# Mutating a minibinder against an ATP-dependent zinc protease

The target is an ATP-dependent zinc protease, or possibly one domain of it: MTQSNTLGWYEWVSLPELGLPAIKAKVDTGARTSCLHTYRVEPFNRDGEPWIRFHVHPLQHNSDTSICCEAKVKEQRQVRDSGGHTTLRYVIETTISLGTLLHQVEITLTARDDMQFRMLLGRTSIPRGCVVDPHRSRLMSGKPASKKKSKKAES

The starting minibinder is: NKQMEDALKKIIDKLESLGYKVKVLGVEEENDYEYGEYELYYVVILQLIRDGRVRYAAAFIFILQ

A model of the two together, with the target as the first chain:
Amino acid sequence: MTQSNTLGWYEWVSLPELGLPAIKAKVDTGARTSCLHTYRVEPFNRDGEPWIRFHVHPLQHNSDTSICCEAKVKEQRQVRDSGGHTTLRYVIETTISLGTLLHQVEITLTARDDMQFRMLLGRTSIPRGCVVDPHRSRLMSGKPASKKKSKKAES
Amino acid sequence: NKQMEDALKKIIDKLESLGYKVKVLGVEEENDYEYGEYELYYVVILQLIRDGRVRYAAAFIFILQ
Repeated sequence: MTQSNTLGWYEWVSLPELGLPAIKAKVDTGARTSCLHTYRVEPFNRDGEPWIRFHVHPLQHNSDTSICCEAKVKEQRQVRDSGGHTTLRYVIETTISLGTLLHQVEITLTARDDMQFRMLLGRTSIPRGCVVDPHRSRLMSGKPASKKKSKKAES
Repeated sequence: NKQMEDALKKIIDKLESLGYKVKVLGVEEENDYEYGEYELYYVVILQLIRDGRVRYAAAFIFILQ
């Protein structure tokens, strides 16, 4: 109860439809849309619809662990980076699981290799009624998960 | 870490008894600084395979005391 609506400044989140059971996400209230660091990005067509295959390193310091993901492309969006360059980035829609939260979110895909966190959690991924504690971490994701396929479990 | 390895073995044994092949994709020790203390924990990422296909993915976070 005490942590059901409070996020720490970072959380371990799950993206179950992408087969990503855990990825460390920094809460970035300065951003509207969540962002996921990806590599080996390969657009393709499936049944006449645009899809994208991409790879993710879900662990912060271990590049040997890689998960191959596929998602339907929602759109492509022009995004200006911190260096002033405009890039075209893919946007996907997928389910985020975070503690007891489970909802659809938009995520932009980026190839930036200087991201300290592999995922940034933007405002549209934070449900109404949630707050962020900038002094604590893993407040929501640190609770025991009841399902093995979606989130962390404690032994 | 012996404690984490023992807990992981029990989890894998249970999943295998349910008919899954378990693939350990990675293990990472995390050591985060928060409020003047380091928090130490492990993150383990698994894939659960049945009928030659990945059916589920799971992660365990093992917090060291």

All structures and binding effects here are computed estimates that only experiments could confirm.

## Leu15Val and Ile45Glu

Combining Leu15Val with Ile45Glu makes the binder far less likely to bind, by the model, so the starting design remains the baseline. Position 15, in the helix, has no steady target contact either way. Ile45, on the second strand, packs against the target's Pro21, Pro58 and Leu59; glutamate keeps only Leu59, and the pose shifts. A charge on this nonpolar patch is the likelier culprit, although the mutations are not separated.

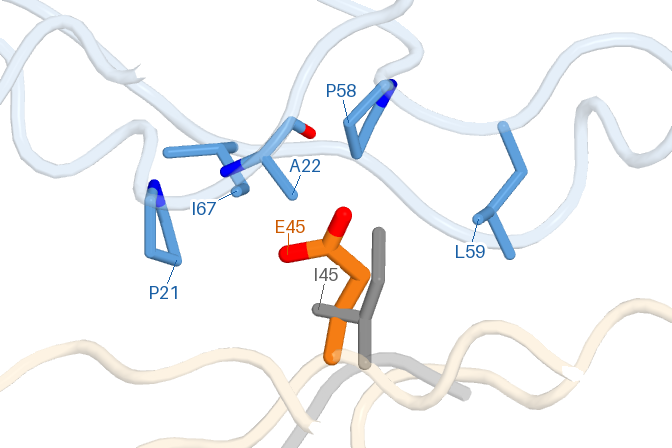
Ile45Glu near the target's Pro21, Pro58 and Leu59, with the old side chain gray, the new one orange and target residues blue. Dashes in these pictures mark polar contacts in a single prediction; only those that persist from model to model count as bonds in the text.

## Leu15Ile and Glu30Tyr

The variant with Leu15Ile and Glu30Tyr is superior by the score and becomes the baseline. Position 15 again stays off the target. On the first strand, Glu30 lies against the target's Trp12 and forms a salt bridge with Lys24. Tyrosine gives up that bridge, keeps Trp12, and adds packing and a backbone hydrogen bond at the target's Gln60. The binder's Tyr41 loses its bond to Tyr10. The ring's reach plausibly helps, but this pair cannot assign credit.

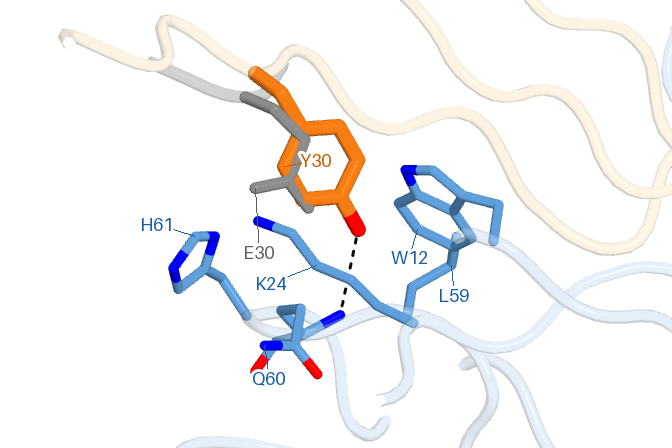
Glu30Tyr with the target's Trp12, Lys24 and Gln60.

## Tyr41His

Tyr41His is inferior by the score and is dropped. Tyr41, on the second strand, hydrogen-bonds to the target's Trp12 and packs against both it and Arg138. The smaller histidine only grazes them, so reach probably matters. The binder's Asp32 also switches its salt bridge from Lys24 to Arg138.

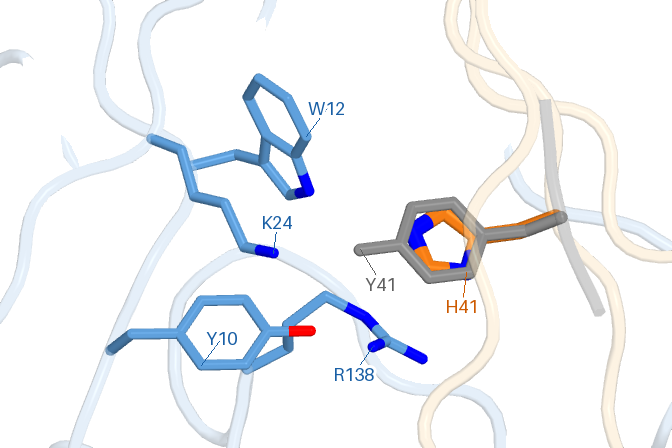
Tyr41His among the target's Tyr10, Trp12 and Arg138.

## Leu25Gln

With Leu25Gln, the model finds binding much less likely, and the baseline stands. Leu25, on the first strand, makes a backbone hydrogen bond to the target's Thr65 and rests against Ile67. Glutamine keeps the bond but loses the packing, and the pose moves. A polar amide seems a poor substitute for leucine's hydrocarbon.

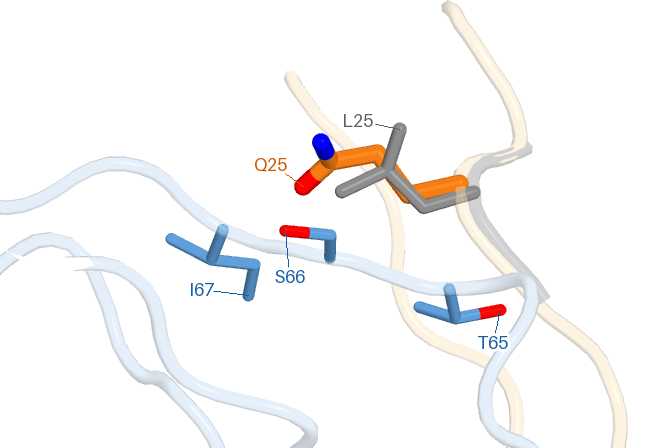
Leu25Gln beside the target's Thr65 and Ile67.

## Glu39Asp

Glu39Asp leaves the score essentially level and is not adopted. Either acid at this second-strand position forms salt bridges with the target's Arg138 and Lys143. The pose adjusts and the binder's Tyr41 regains its bond to Tyr10. These flexible basic partners apparently accommodate a shorter acid.

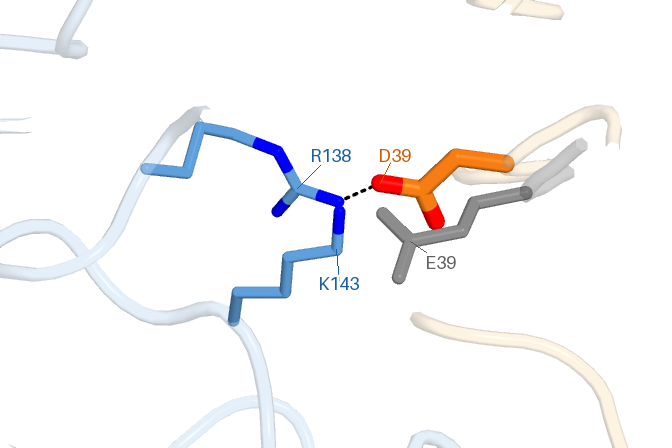
Glu39Asp with the target's Arg138 and Lys143.

## Tyr30Gln

By the model, Tyr30Gln is less likely to bind, so tyrosine stays. Glutamine still touches the target's Trp12 and hydrogen-bonds to Lys24, but loses both contacts with Gln60. New contacts from the binder's Glu28 and Asp32 do not compensate. This single mutation supports the idea that the ring is useful because it spans Trp12 and Gln60.

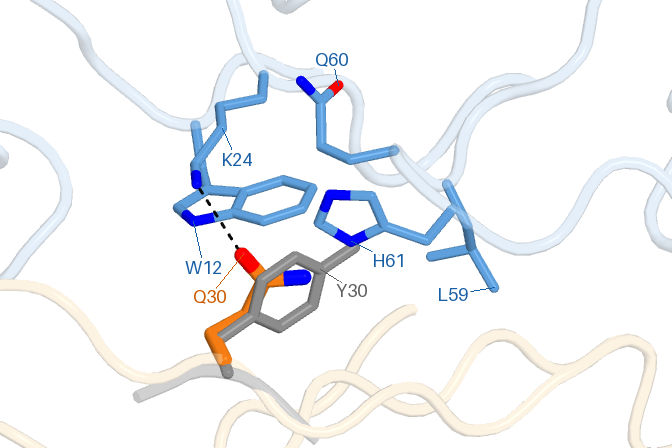
Tyr30Gln amid the target's Trp12, Lys24 and Gln60.

## Val43Leu

Val43Leu scores as inferior and is set aside. Val43, on the second strand, sits against the target's Trp12 and Leu59; leucine keeps Trp12 but trades Leu59 for Ala22. Both side chains are hydrophobic, which points to shape: compact, beta-branched valine may fit better, and it also favors a strand.

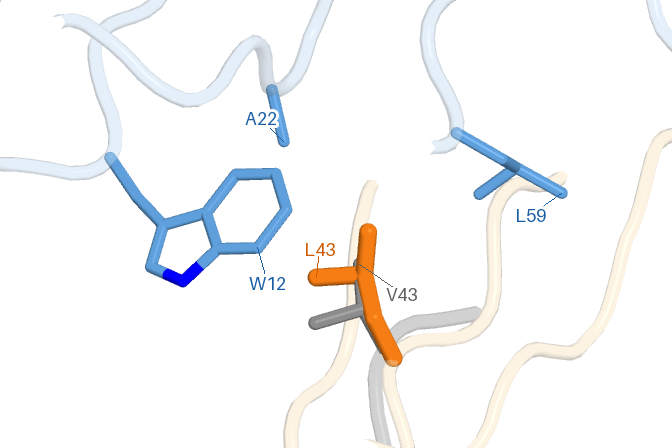
Val43Leu with the target's Trp12, Ala22 and Leu59.

## Ala59Met

Ala59Met makes binding far less likely in the model and is rejected. On the third strand, Ala59 packs against the target's Pro21 and Ala22. Methionine keeps both and adds Trp12, while the binder's Ile45 gains Ala22 and Ala57 loses Gly19. The added contacts do not explain the drop; perhaps the long side chain disturbs how the sheet sits.

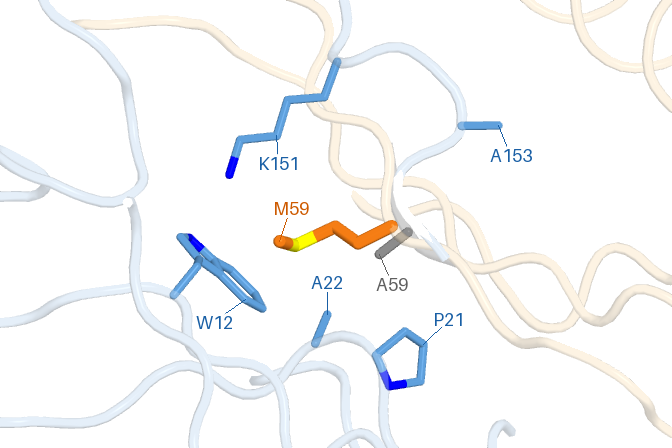
Ala59Met near the target's Trp12, Pro21 and Ala22.

## Leu25Glu and Tyr41Thr

Together, Leu25Glu and Tyr41Thr are greatly inferior by the score, and neither is kept. Glu25 touches the target's Thr65 but loses the backbone bond and the Ile67 packing, while Thr41 scarcely reaches Trp12. The pose shifts, and the binder's Glu28 lets go of His61 and Asn62. Both positions have already proved sensitive alone, so both may contribute.

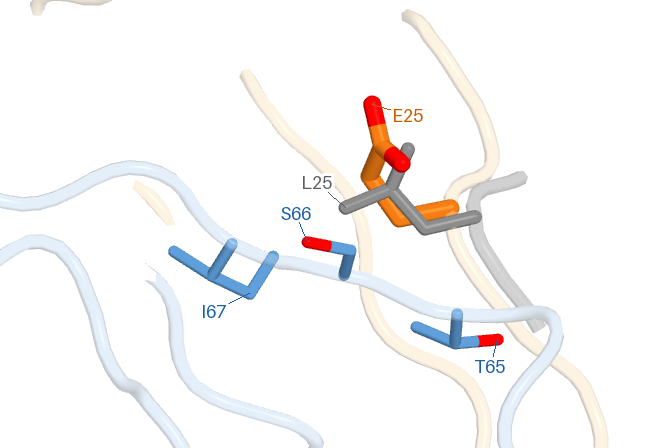
Leu25Glu beside the target's Thr65 and Ile67.

## Tyr35Ser

Tyr35Ser is about as likely to bind as the baseline, by the model, and is not carried forward. Tyr35, in the loop between the first two strands, leans on the target's His135, which serine merely brushes. That ring contact appears dispensable.

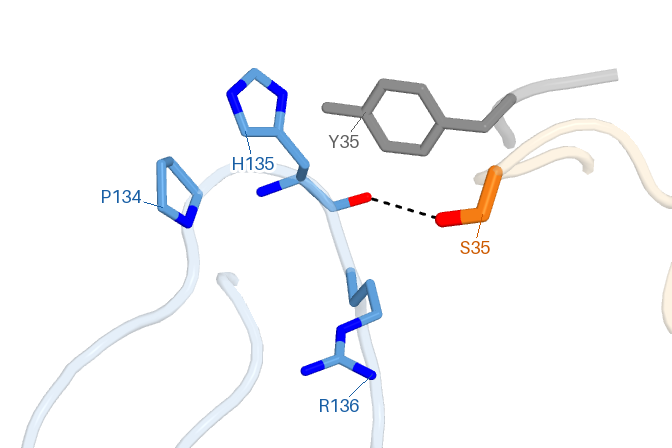
Tyr35Ser near the target's His135 and Arg136.

## Ile11Thr and Leu25Asn

The score rates Ile11Thr with Leu25Asn inferior, leaving the baseline in place. Neither residue at helix position 11 steadily contacts the target. Asn25 keeps the backbone bond to the target's Thr65 but loses Ile67, and the shifted binder sheds contacts with Gly19, Pro21 and Ala22. This resembles Leu25Gln, though an effect of Thr11 on the fold cannot be excluded.

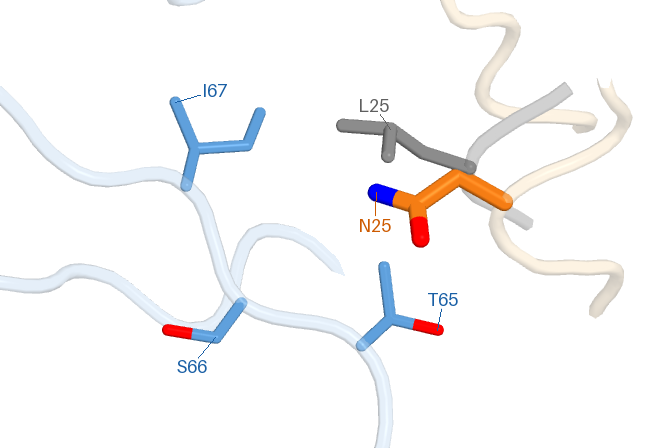
Leu25Asn with the target's Thr65 and Ile67.

## Val43Arg

Val43Arg lowers the modelled likelihood of binding and is discarded. Arginine retains the target's Trp12 and hydrogen-bonds to the backbone of Ala22 and Pro58, but loses Leu59. The pose changes, and the binder's Leu25 leaves both Thr65 and Ile67. The new polar bonds seem not to repay the loss of valine's close fit.

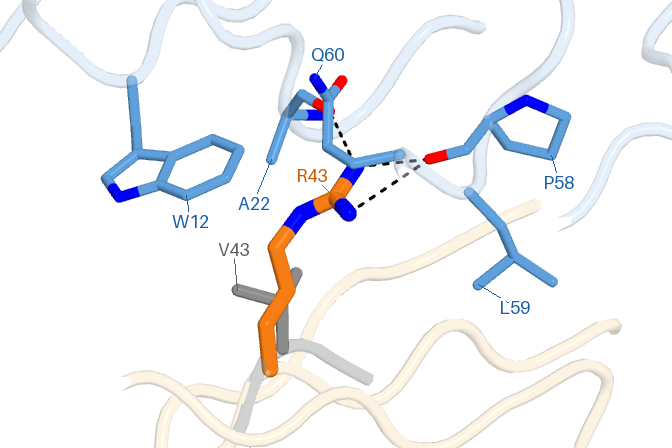
Val43Arg among the target's Trp12, Ala22, Pro58 and Leu59.

## Leu25Gly

Leu25Gly is far inferior by the score, so leucine remains. The backbone bond to the target's Thr65 survives, but there is no side chain to meet Ile67. The binder shifts, gaining contacts at Thr65 and Ser66 while losing others at Gly19, Pro21 and Trp12. As with the amides, the backbone bond alone looks insufficient, and glycine may also loosen the strand.

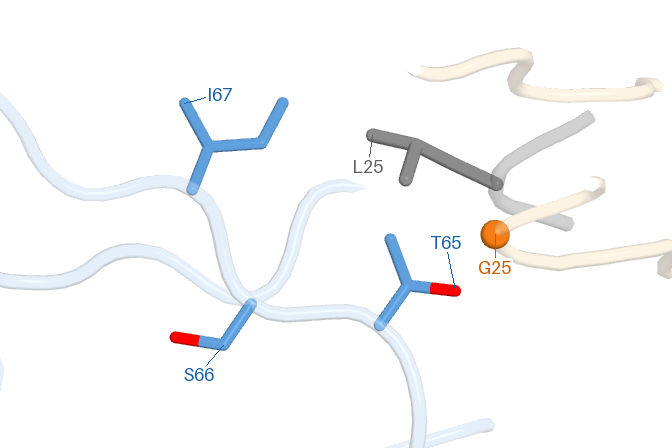
Leu25Gly beside the target's Thr65, Ser66 and Ile67.

## Val43Trp

The model judges Val43Trp much less likely to bind, and valine is retained. Tryptophan packs on the target's Trp12 and Ala22, again at the expense of Leu59. In the altered pose, the binder's Tyr41 loses Trp12 and Ile45 loses Pro21. Every larger residue tried here forfeits Leu59, suggesting a site with little spare room.

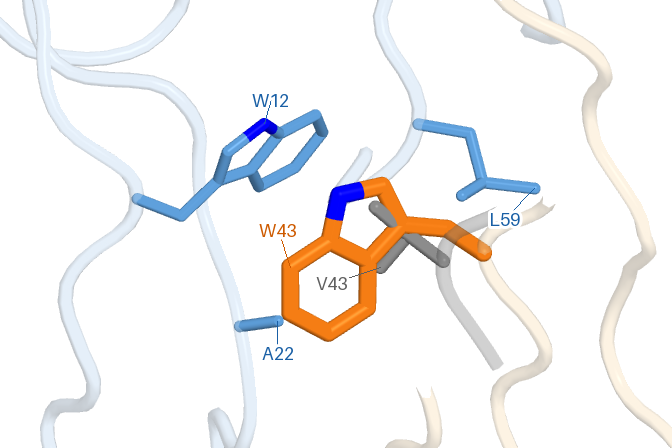
Val43Trp with the target's Trp12, Ala22 and Leu59.

## Ile61Gln

Ile61Gln makes no real difference to the score, and the baseline is unchanged. Ile61, on the third strand, touches the target's Trp12, whereas glutamine touches Pro144; the binder's Asp32 also gains a bridge to Arg138. This particular Trp12 contact seems replaceable.

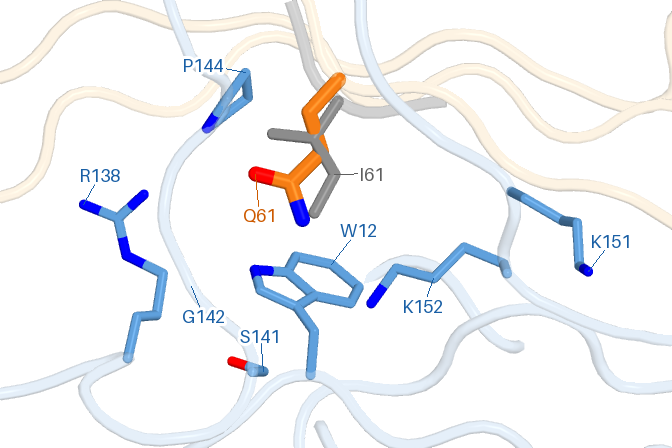
Ile61Gln near the target's Trp12 and Pro144.

## Phe62Tyr

Phe62Tyr is more likely to bind, by the model, and becomes the new baseline. Phe62, on the third strand, has no steady target contact, but tyrosine hydrogen-bonds to the target's Arg138 and packs against Pro144. The pose shifts: the binder's Asp32 moves from Lys24 to Arg138, Ile45 moves from Pro21 to Thr65, and Leu25 loses Ile67. The added hydroxyl may favor this new seating, which shows that the Ile67 contact is not required in every pose.

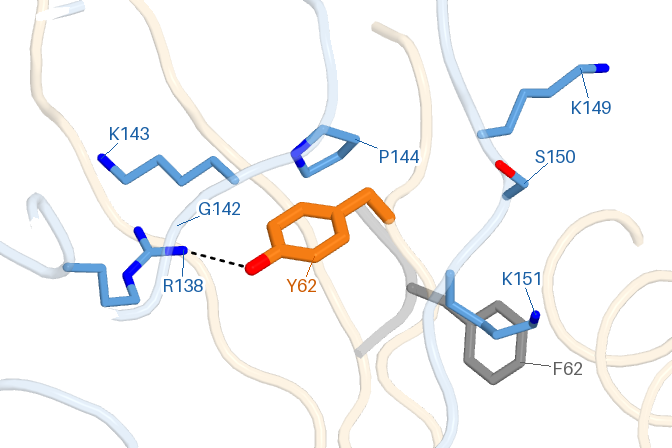
Phe62Tyr with the target's Arg138 and Pro144.

## Asp32Val and Glu34Leu

Asp32Val plus Glu34Leu is markedly inferior by the score, and both are dropped. On the first strand, Asp32 hydrogen-bonds to the target's Tyr10 and pairs with Arg138, while Glu34 bonds to Ser137 and pairs with Lys143. Val32 makes no steady contact, Leu34 finds only Trp9, and in the shifted pose the binder's Glu39 also loses Lys143. Removing two acids from a basic surface probably explains the drop, though their shares are unknown.

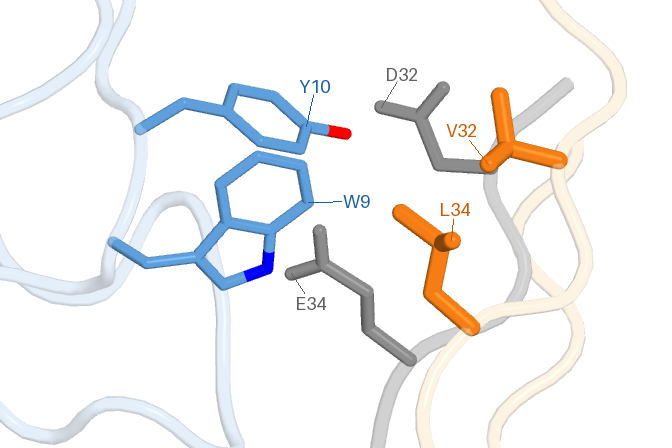
Asp32Val and Glu34Leu near the target's Trp9 and Tyr10, with the old binder laid onto the new pose.

## Tyr35Asp

Tyr35Asp comes out superior by the score and is carried forward. In the current pose, tyrosine and aspartate both pack against the target's Arg136, so the contacts do not explain the gain. Since serine made little difference on the earlier baseline, negative charge near this basic loop is a more plausible cause than smaller size.

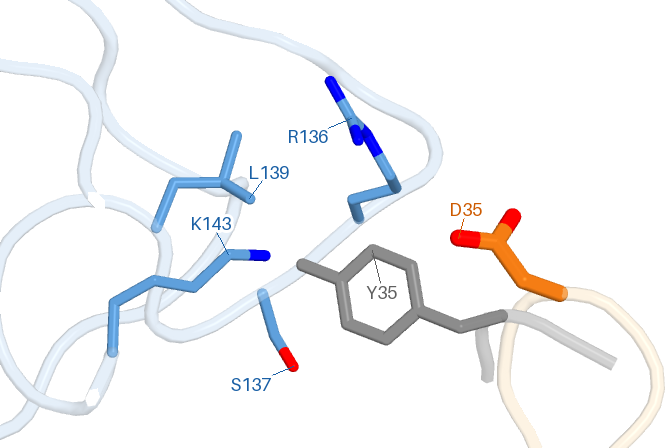
Tyr35Asp near the target's Arg136 and Lys143.

## Ala59Pro

With Ala59Pro, binding is far less likely by the model, and alanine stays. Ala59 now only skims the target's Ala153. Proline packs on Pro21, but the pose shifts and the binder's Glu34 loses its packing and backbone bond at Ser137, despite gaining a bridge to Arg136. Proline lacks a backbone amide hydrogen and may distort the strand.

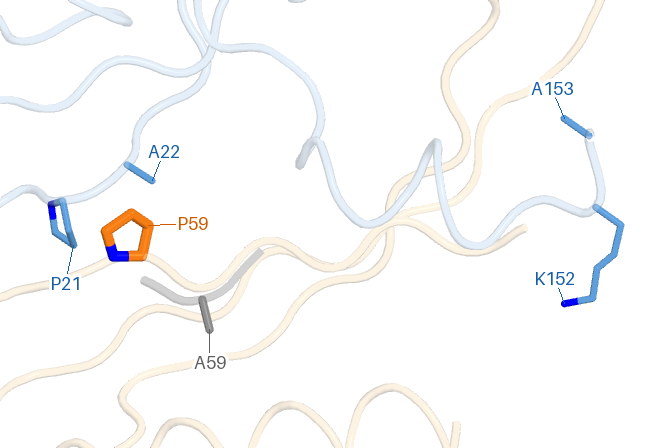
Ala59Pro with the target's Pro21 and Ala153.

## The resulting design

The best design carries Leu15Ile, Glu30Tyr, Tyr35Asp and Phe62Tyr. It is far superior to the start by the score, and its interface is predicted with confidence.

Its sequence is: NKQMEDALKKIIDKIESLGYKVKVLGVEEYNDYEDGEYELYYVVILQLIRDGRVRYAAAFIYILQ

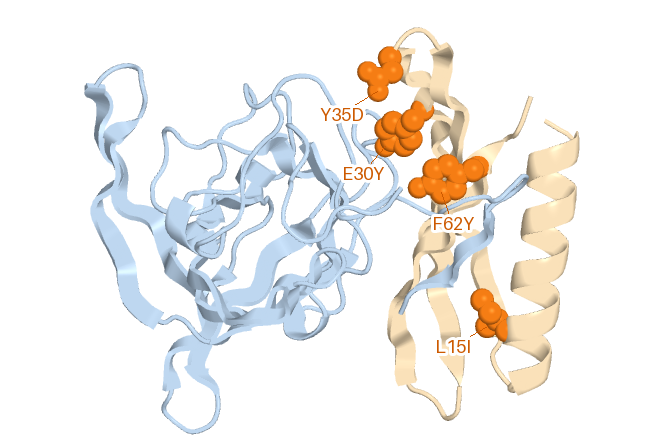
The whole final complex, with the target pale blue, the binder pale orange and side chains that differ from the start as orange spheres.

## What this target wants

The predictions favor a sheet that covers the target's Trp12 and Leu59, with tyrosines at binder positions 30 and 41, compact valine at 43 and probably a hydrophobe at 45. Leucine is preferred at 25, where the backbone bonds to the target's Thr65, and the binder's Glu28 holds the backbone from Gln60 to Asn62.

Toward the target's basic Arg136 and Arg138, the model favors acids at binder positions 32, 34, 35 and 39, with either length acceptable at 39. Tyrosine is preferred to phenylalanine at 62, near the target's Pro144, while position 61 tolerates glutamine.

The changes to avoid, by these predictions, are polar residues or glycine at 25, smaller side chains at 30 or 41, larger ones at 43, methionine or proline at 59, and replacing both acids at 32 and 34 with hydrophobes.